# A Helical Minibinder on a DUF2141 Protein

The starting design was a 68-residue minibinder with two helices, modelled against a DUF2141 domain-containing protein from Cyclobacteriaceae. Helix 2 lay across the target's strands and adjoining loops and supplied nearly the whole interface.

Target sequence: MSSLVFFMLYFWMATPINTQFSVTFTNLPSNQGYVYVLLFNQPDGFPNQPHKAYRNFKVPIREGAAELSISGLPVGTYAISTFHDHDNDGVLRTGAFGIPKDAYGFSNNAKGLFGPPPFEKAAFRLQEVPKKISIRMNL

Starting binder: DEEDDIEAAMRAGLEWFERTLRELRENASSSSSSDDDDDFMRSARLGLAQMMYQIYLEGAREAEEEAQ

Computed backbone of the complex, before any changes:
């Protein structure tokens, strides 16, 4: 099998229609910095332990929104936690009152009572049919 | 009591945030790797600590609003 044929198959496999997943992050306060995305495929470590996430992403912001497109993920249950690092330096930003003010969000726009939502509230099913979701960031 | 729940949520968020910052400072004081993955994790941990703090503060605020 020629190297050219293998190369073309590789490109097609890298963007398969039946496993495409995309997420749009909205309500971002500016185009400055990046949106950090933690993609979990199981509850352990959700929402705040990136070393237990299945994948981690750093997404640029354009025109007040960010978009992440992923192909080739296994069929399964996932959840996303995300935050906007306004300065892209990992340094905590403080507002006028010394309170942190970076935007954050979770898949399904999930919310907890006195703390973060559990994985189950943020969980969504990824299947072979292309899936598009939206996360509205909390300011 | 609802006011006790608000105070507990704020304290939990602050404690989680302060613990995470302490861990980040302790890790930064050691000989650092030039691995890009380590740089991502360091930056992400600080932002995640801020996120957790904001979540606990928002929960406390919503509980206060419902009490009105």

Near one end of helix 2, the binder's Phe40, Ser43 and Ala44 gathered around the target's Tyr36. In the middle, the binder's Met51 and Ile55 rested against the target's Tyr104 and Phe106. Farther along, the binder's Glu62 formed a salt bridge with the target's Lys111, and Ala63 met the target's Phe114.

All structures were computed, and effects on binding were judged by a model's score for the interface, without laboratory measurement. Each round introduced mutations into the baseline, the best design up to that point, and was compared with it.

## The face of helix 2

Round 1 changed Phe17 to Thr, Ala44 to Gln and Tyr56 to Pro, and gave a poorer predicted binder. Phe17 had touched the target's Leu92, Ala44 its Tyr36, and Tyr56 its loop from Phe114 to Pro116. The mutant could not be placed reliably on the target. Proline interrupts a helix's backbone hydrogen bonds and is a natural suspect, but the mutations were not separated. None was kept.

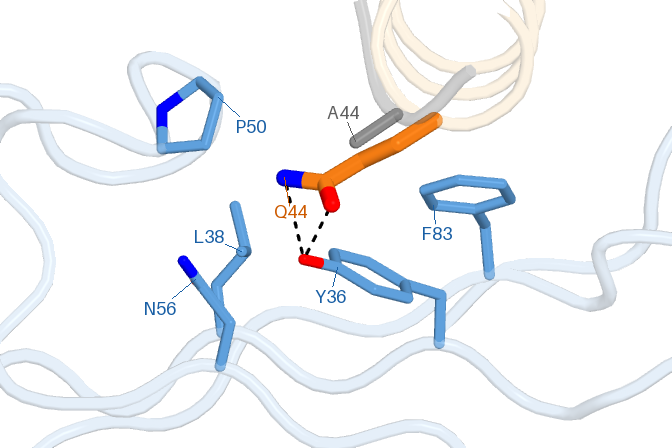
Ala44 to Gln near the target's Tyr36, Leu38 and Pro50, with the old side chain gray, the new one orange and target residues blue. Only one of the repeated predictions is pictured each time, with dashes for its possible hydrogen bonds; a bond that most other predictions lack is treated as absent in the text.

In round 2, Gln54 to Phe was predicted to diminish binding and was discarded. The glutamine had lain against the target's Lys101 and hydrogen-bonded to the backbone of its Asp102. A phenyl ring cannot make that bond and needs more room, which may explain why no dependable binding mode emerged.

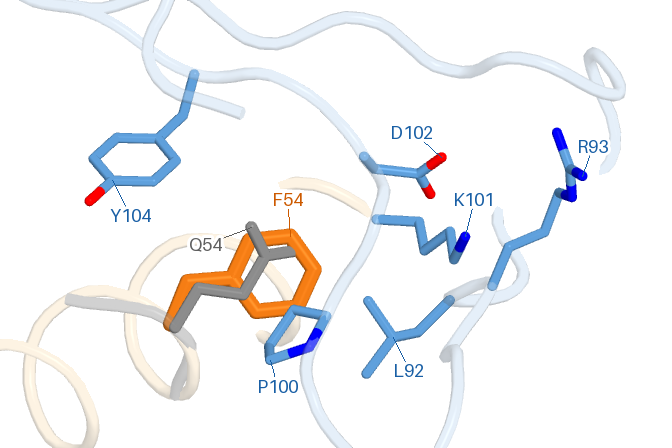
Gln54 to Phe beside the target's Pro100, Lys101 and Asp102.

Met51 to Leu, in round 3, was inferior by the score. Methionine had nestled against the target's Tyr104 and Phe106, whereas the position of the leucine variant was uncertain. Both residues are hydrophobic, so shape was the likelier issue: a flexible, unbranched chain can follow aromatic surfaces that a branched one fits badly. Met51 stayed.

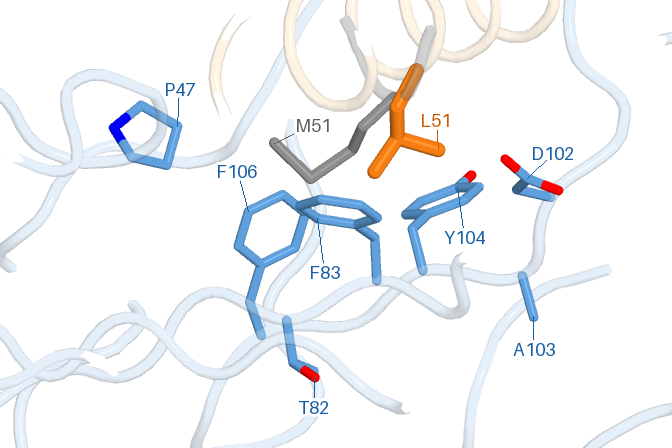
Met51 to Leu among the target's Phe83, Tyr104 and Phe106.

Round 4 combined Ser43 to Ala, Arg45 to Gln and Gln50 to Arg, and left predicted binding about the same. Ala43 preserved the contact with the target's Tyr36, while Gln45 exchanged a glancing touch on the target's His51 for contact with its Pro50. Arg50 formed salt bridges with the target's Asp85 and Asp102, where glutamine had only skimmed the surface. Exposed charge pairs must compete with water and may add little, although opposing effects could also have cancelled. The baseline did not change.

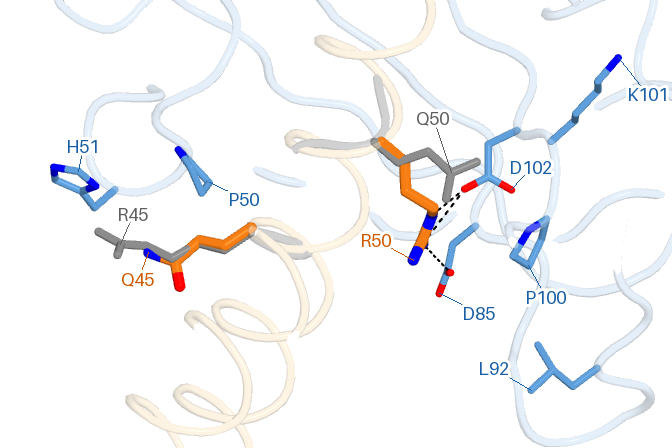
Gln50 to Arg and Arg45 to Gln, with the target's Pro50, His51, Asp85 and Asp102.

Round 5, Ile55 to Arg, yielded a poorer predicted binder and was rejected. Isoleucine had filled the space between the target's Tyr104, Phe106, Gly115 and Pro116. With arginine, the model found no convincing complex, plausibly because a long, charged side chain was ill suited to this nonpolar hollow.

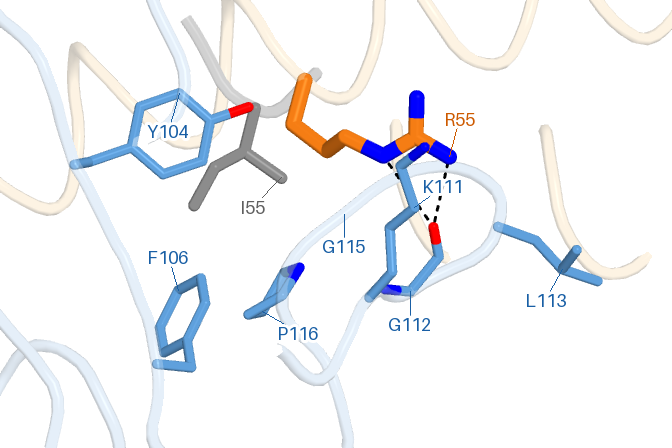
Ile55 to Arg facing the target's Tyr104, Phe106, Gly115 and Pro116.

## Helix 1 and the ends of the binder

Round 6 changed Met10 to Ile in helix 1. The mutant was superior by the score and became the baseline. Neither side chain touched the target consistently, and the binder's Ala63 lost its firm contact with the target's Phe114, so the contacts did not explain the gain. An effect on how the helices sat together was possible.

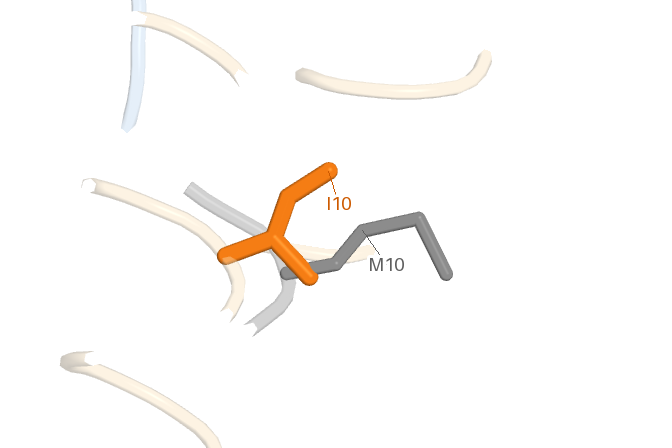
Met10 to Ile, with the old binder overlaid on the new pose and no target residue near enough to draw.

Ala63 to Val, in round 7, made no appreciable difference to the score. Valine rested against the target's Phe114, which alanine now only grazed. The added nonpolar contact was apparently too modest to matter, or was offset by valine's weaker preference for helices. Alanine remained.

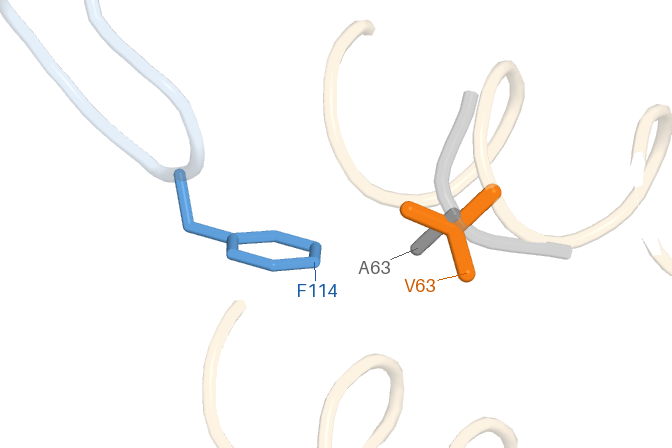
Ala63 to Val next to the target's Phe114.

In round 8, Asp1 to Gln was neutral for predicted binding and was not adopted. This terminal residue had no lasting contact with the target in either form. Elsewhere, the binder's Gln54 gained contact with the target's Asp102, and the binder's Trp16 left the target's Asn48, without evident net effect.

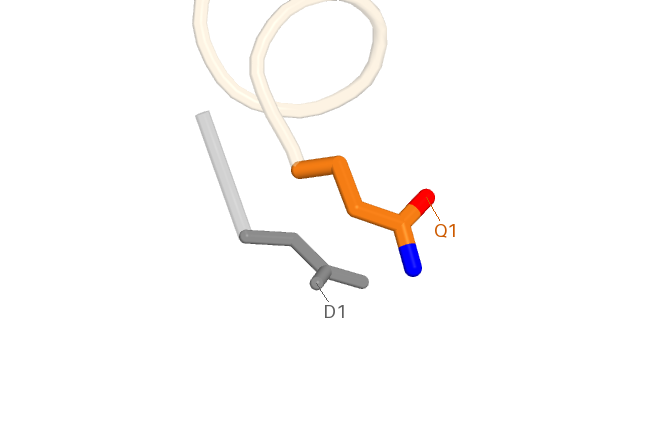
Asp1 to Gln, with the old binder superimposed on the new pose and no target residue within drawing range.

## The polar loops and the edges of the site

Round 9 brought together Ser43 to Arg, Leu48 to Gly and Glu66 to Leu, and was predicted to boost binding greatly. All three entered the baseline. Arg43 kept serine's contact with the target's Tyr36 and reached farther, making a salt bridge with its Asp85 and a hydrogen bond to the backbone of its Asn88. Leu66 met the target's Phe114, with which glutamate had made no steady contact.

Gly48, by contrast, gave up most of leucine's contact with the target's Leu38, Asn48, Pro50 and Phe83. Yet the binder's Met51 and Met52 now reached the target's Pro47, and Ile10 reached its Phe114. Removing a bulky side chain may have let the helix settle closer, though this round could not apportion the credit.

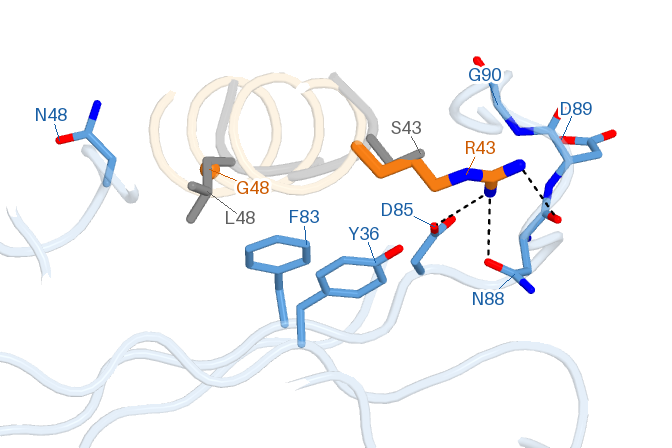
Ser43 to Arg and Leu48 to Gly, with the target's Tyr36, Asn48, Phe83, Asp85 and Asn88.

Gln50 to Tyr, in round 10, was inferior by the score. In this baseline, glutamine touched the target's Leu92 and hydrogen-bonded to its Asp102. Tyrosine instead bonded to the backbone of the target's Ile99 and Pro100, and lay against Ile99 and Asp102. Meanwhile, the binder's Arg43 lost its bond to the target's Asn88, and Glu62 its salt bridge with the target's Lys111. The larger ring may have displaced the helix, and glutamine was retained.

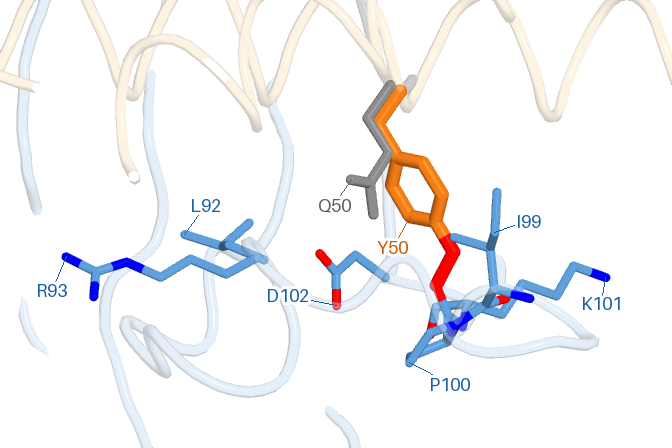
Gln50 to Tyr near the target's Leu92, Ile99, Pro100 and Asp102.

Round 11, Leu57 to Asn, produced an about equally good predicted binder. Leucine had only brushed the target's Ile99 and Pro100, and asparagine made no persistent contact, so there seemed to be little to lose at this edge. The baseline kept leucine.

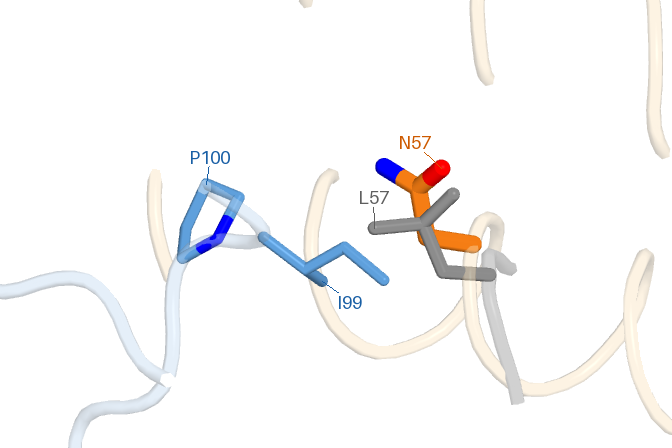
Leu57 to Asn beside the target's Ile99 and Pro100.

In round 12, Ile10 to Asp was predicted to diminish binding and was dropped. Isoleucine had by now come to lie against the target's Phe114, and aspartate lost that contact. A short, charged side chain probably suited neither the aromatic ring nor the binder's own helical packing.

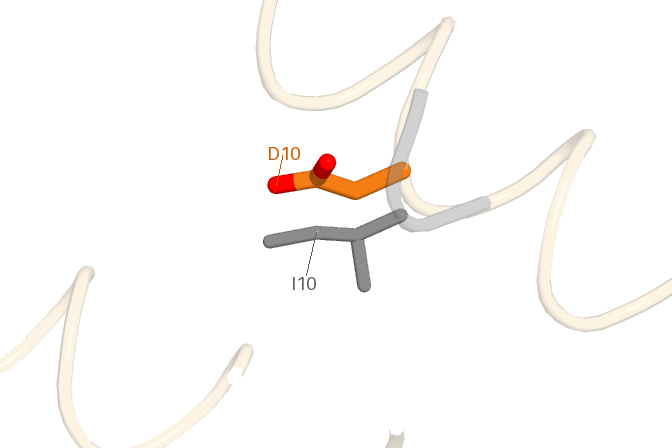
Ile10 to Asp, with the old binder laid over the new pose and no target residue close enough to show.

Round 13 changed Arg43 to Ala, Gln50 to Arg and Glu64 to Ala, giving a poorer predicted binder that was not kept. Ala43 still touched the target's Tyr36 but surrendered the links to Asp85 and Asn88. Arg50 paired with the target's Asp85 and Asp102 and hydrogen-bonded to the backbone of its Val91, while position 64 stayed out of the interface. The binder's Leu46 and Gln54 gained contacts with the target's Gly90 and Tyr104, respectively, but Glu62 and Leu66 both left its Phe114. The gains evidently did not cover the losses.

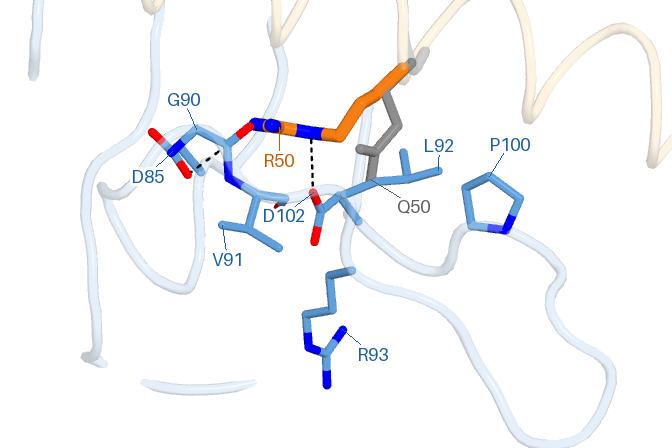
Gln50 to Arg among the target's Asp85, Val91, Leu92 and Asp102.

Round 14 tested Gln50 to Arg alone, and this was inferior by the score. Arginine kept the contact with the target's Leu92 and replaced the hydrogen bond to Asp102 with a salt bridge, while the binder's Arg43 gained a bond to the backbone of the target's Asp87. Again, however, Glu62 and Leu66 lost the target's Phe114. Arg50 may have tilted the helix away from that ring, a cost that would have mattered less in round 4, before Leu66 was present. Gln50 stayed.

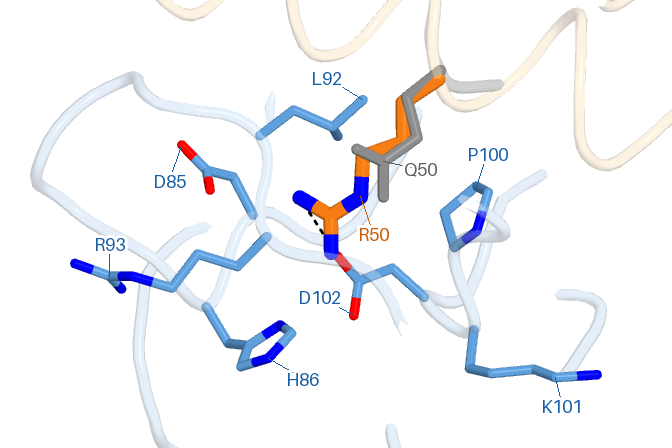
Gln50 to Arg with the target's Asp85, Leu92 and Asp102.

## The aromatic centre and its flanks

Round 15 introduced Ala44 to Val, Gly47 to Tyr and Met51 to Trp, and the result was a far poorer predicted binder. Ala44 had sat against the target's Tyr36 and Pro50, and Gly47 just short of its Phe83. Met51 had been surrounded by the target's Pro47, Asn48, Phe83, Tyr104 and Phe106. No trustworthy complex was obtained. Every mutation added bulk to the same helical face, so crowding was the likely cause, though none could be blamed alone. All were discarded.

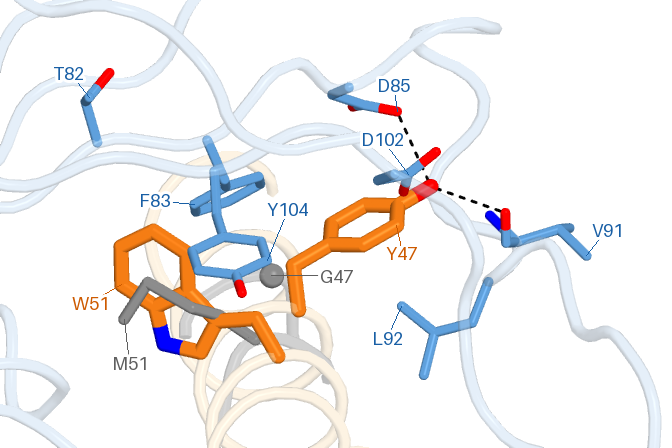
Met51 to Trp and Gly47 to Tyr near the target's Phe83, Leu92 and Tyr104.

Ala63 to Leu, in round 16, was predicted to boost binding and was carried into the baseline. Both residues touched the target's Phe114, so no new partner was involved. Leucine probably covered more of the ring, and it also favors helices. Valine, neutral on an earlier baseline, is shorter and less suited to a helix.

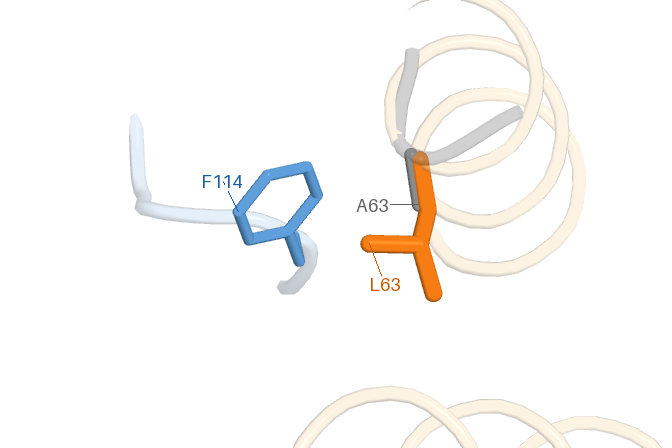
Ala63 to Leu against the target's Phe114.

Round 17 combined Ile10 to Met, Gly47 to Ala and Glu62 to Leu, and was far inferior by the score. Met10 still touched the target's Phe114, and Ala47 made firmer contact with its Phe83. Leu62 lay against the target's Leu113 and Phe114 but could not keep the salt bridge to Lys111, and the binder's Leu66 lost Phe114. The missing charge pair, a methyl group wedged beneath the helix and the reversal of round 6 could each have contributed. The baseline stood.

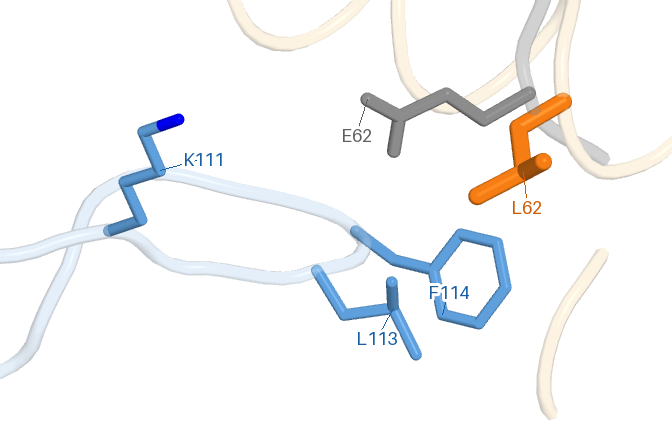
Glu62 to Leu with the target's Lys111, Leu113 and Phe114.

In round 18, Ile55 to His was predicted to diminish binding sharply and was rejected. Isoleucine had still occupied the hollow formed by the target's Tyr104, Phe106, Gly115 and Pro116, and the histidine variant had no well-defined placement. Together with round 5, this suggested that the site needed a compact hydrocarbon side chain and tolerated polar ones badly.

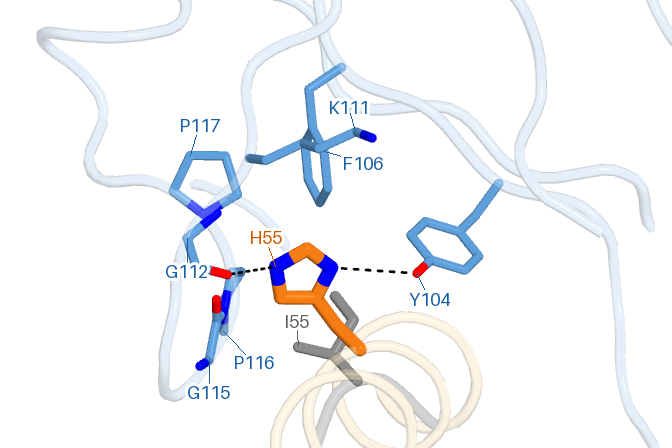
Ile55 to His facing the target's Tyr104, Phe106, Gly115 and Pro116.

Round 19, Arg43 to Ala alone, gave a poorer predicted binder and was not retained. Arginine had touched the target's Tyr36 and Asp89 and hydrogen-bonded to the backbone of its Asn88. Alanine kept only Tyr36, and the distant salt bridge between the binder's Glu62 and the target's Lys111 also disappeared. Arginine's reach into the loop thus appeared to help in its own right, perhaps by steadying the whole helix.

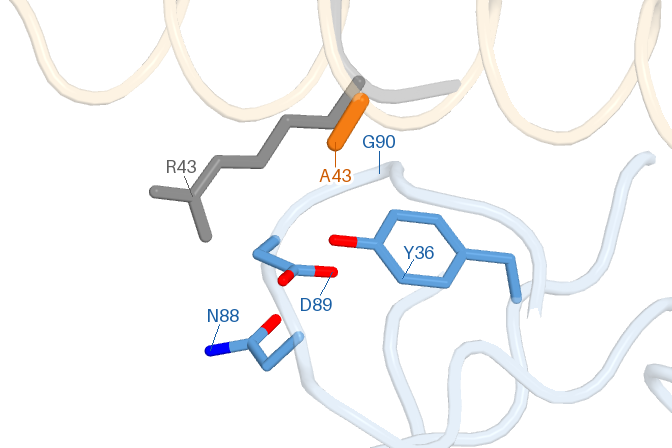
Arg43 to Ala with the target's Tyr36, Asn88 and Asp89.

## The assembled interface

The best design was that of round 16, carrying Met10 to Ile, Ser43 to Arg, Leu48 to Gly, Ala63 to Leu and Glu66 to Leu. It was a far better predicted binder than the starting design, and its interface was modelled with confidence.

Final binder: DEEDDIEAAIRAGLEWFERTLRELRENASSSSSSDDDDDFMRRARLGGAQMMYQIYLEGARELEELAQ

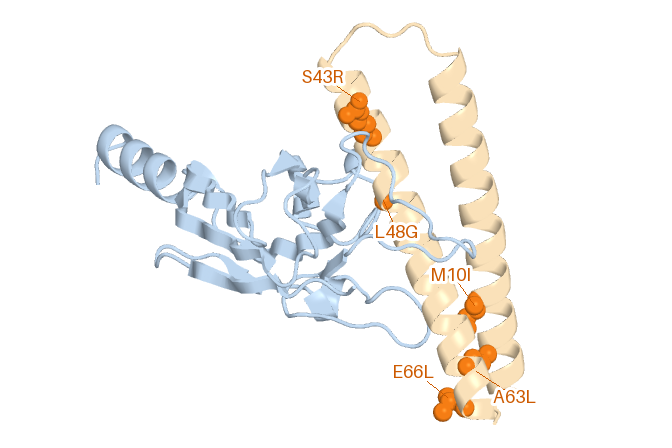
The whole final complex, with the target pale blue, the binder pale orange and side chains that differ from the start as orange spheres.

## What the target asked of a binder

At the centre, the predictions favored flexible Met51 and nonpolar Ile55 against the target's Tyr104 and Phe106. Leucine at binder position 51, and arginine or histidine at 55, were disfavored. The best design also kept small residues at 44, 47 and 48, and rounds that enlarged 44 or 47 fared badly, although those mutations were never isolated.

At one flank, the predictions favored Arg43, long enough to cross the target's Tyr36 and bond to the backbone of its Asn88. At the other, they favored hydrophobic side chains around the target's Phe114, supplied by Ile10, Leu63 and Leu66, with Glu62 pairing with the target's Lys111. The binder's Phe40, Met41 and Met52 also lined the interface throughout but were never varied.

Along the polar edge, glutamine was preferred to tyrosine or arginine at binder position 50, and to phenylalanine at 54. The changes to avoid, by these predictions, were charge at position 10, extra bulk beneath helix 2, and new local bonds made at the expense of contacts at either flank.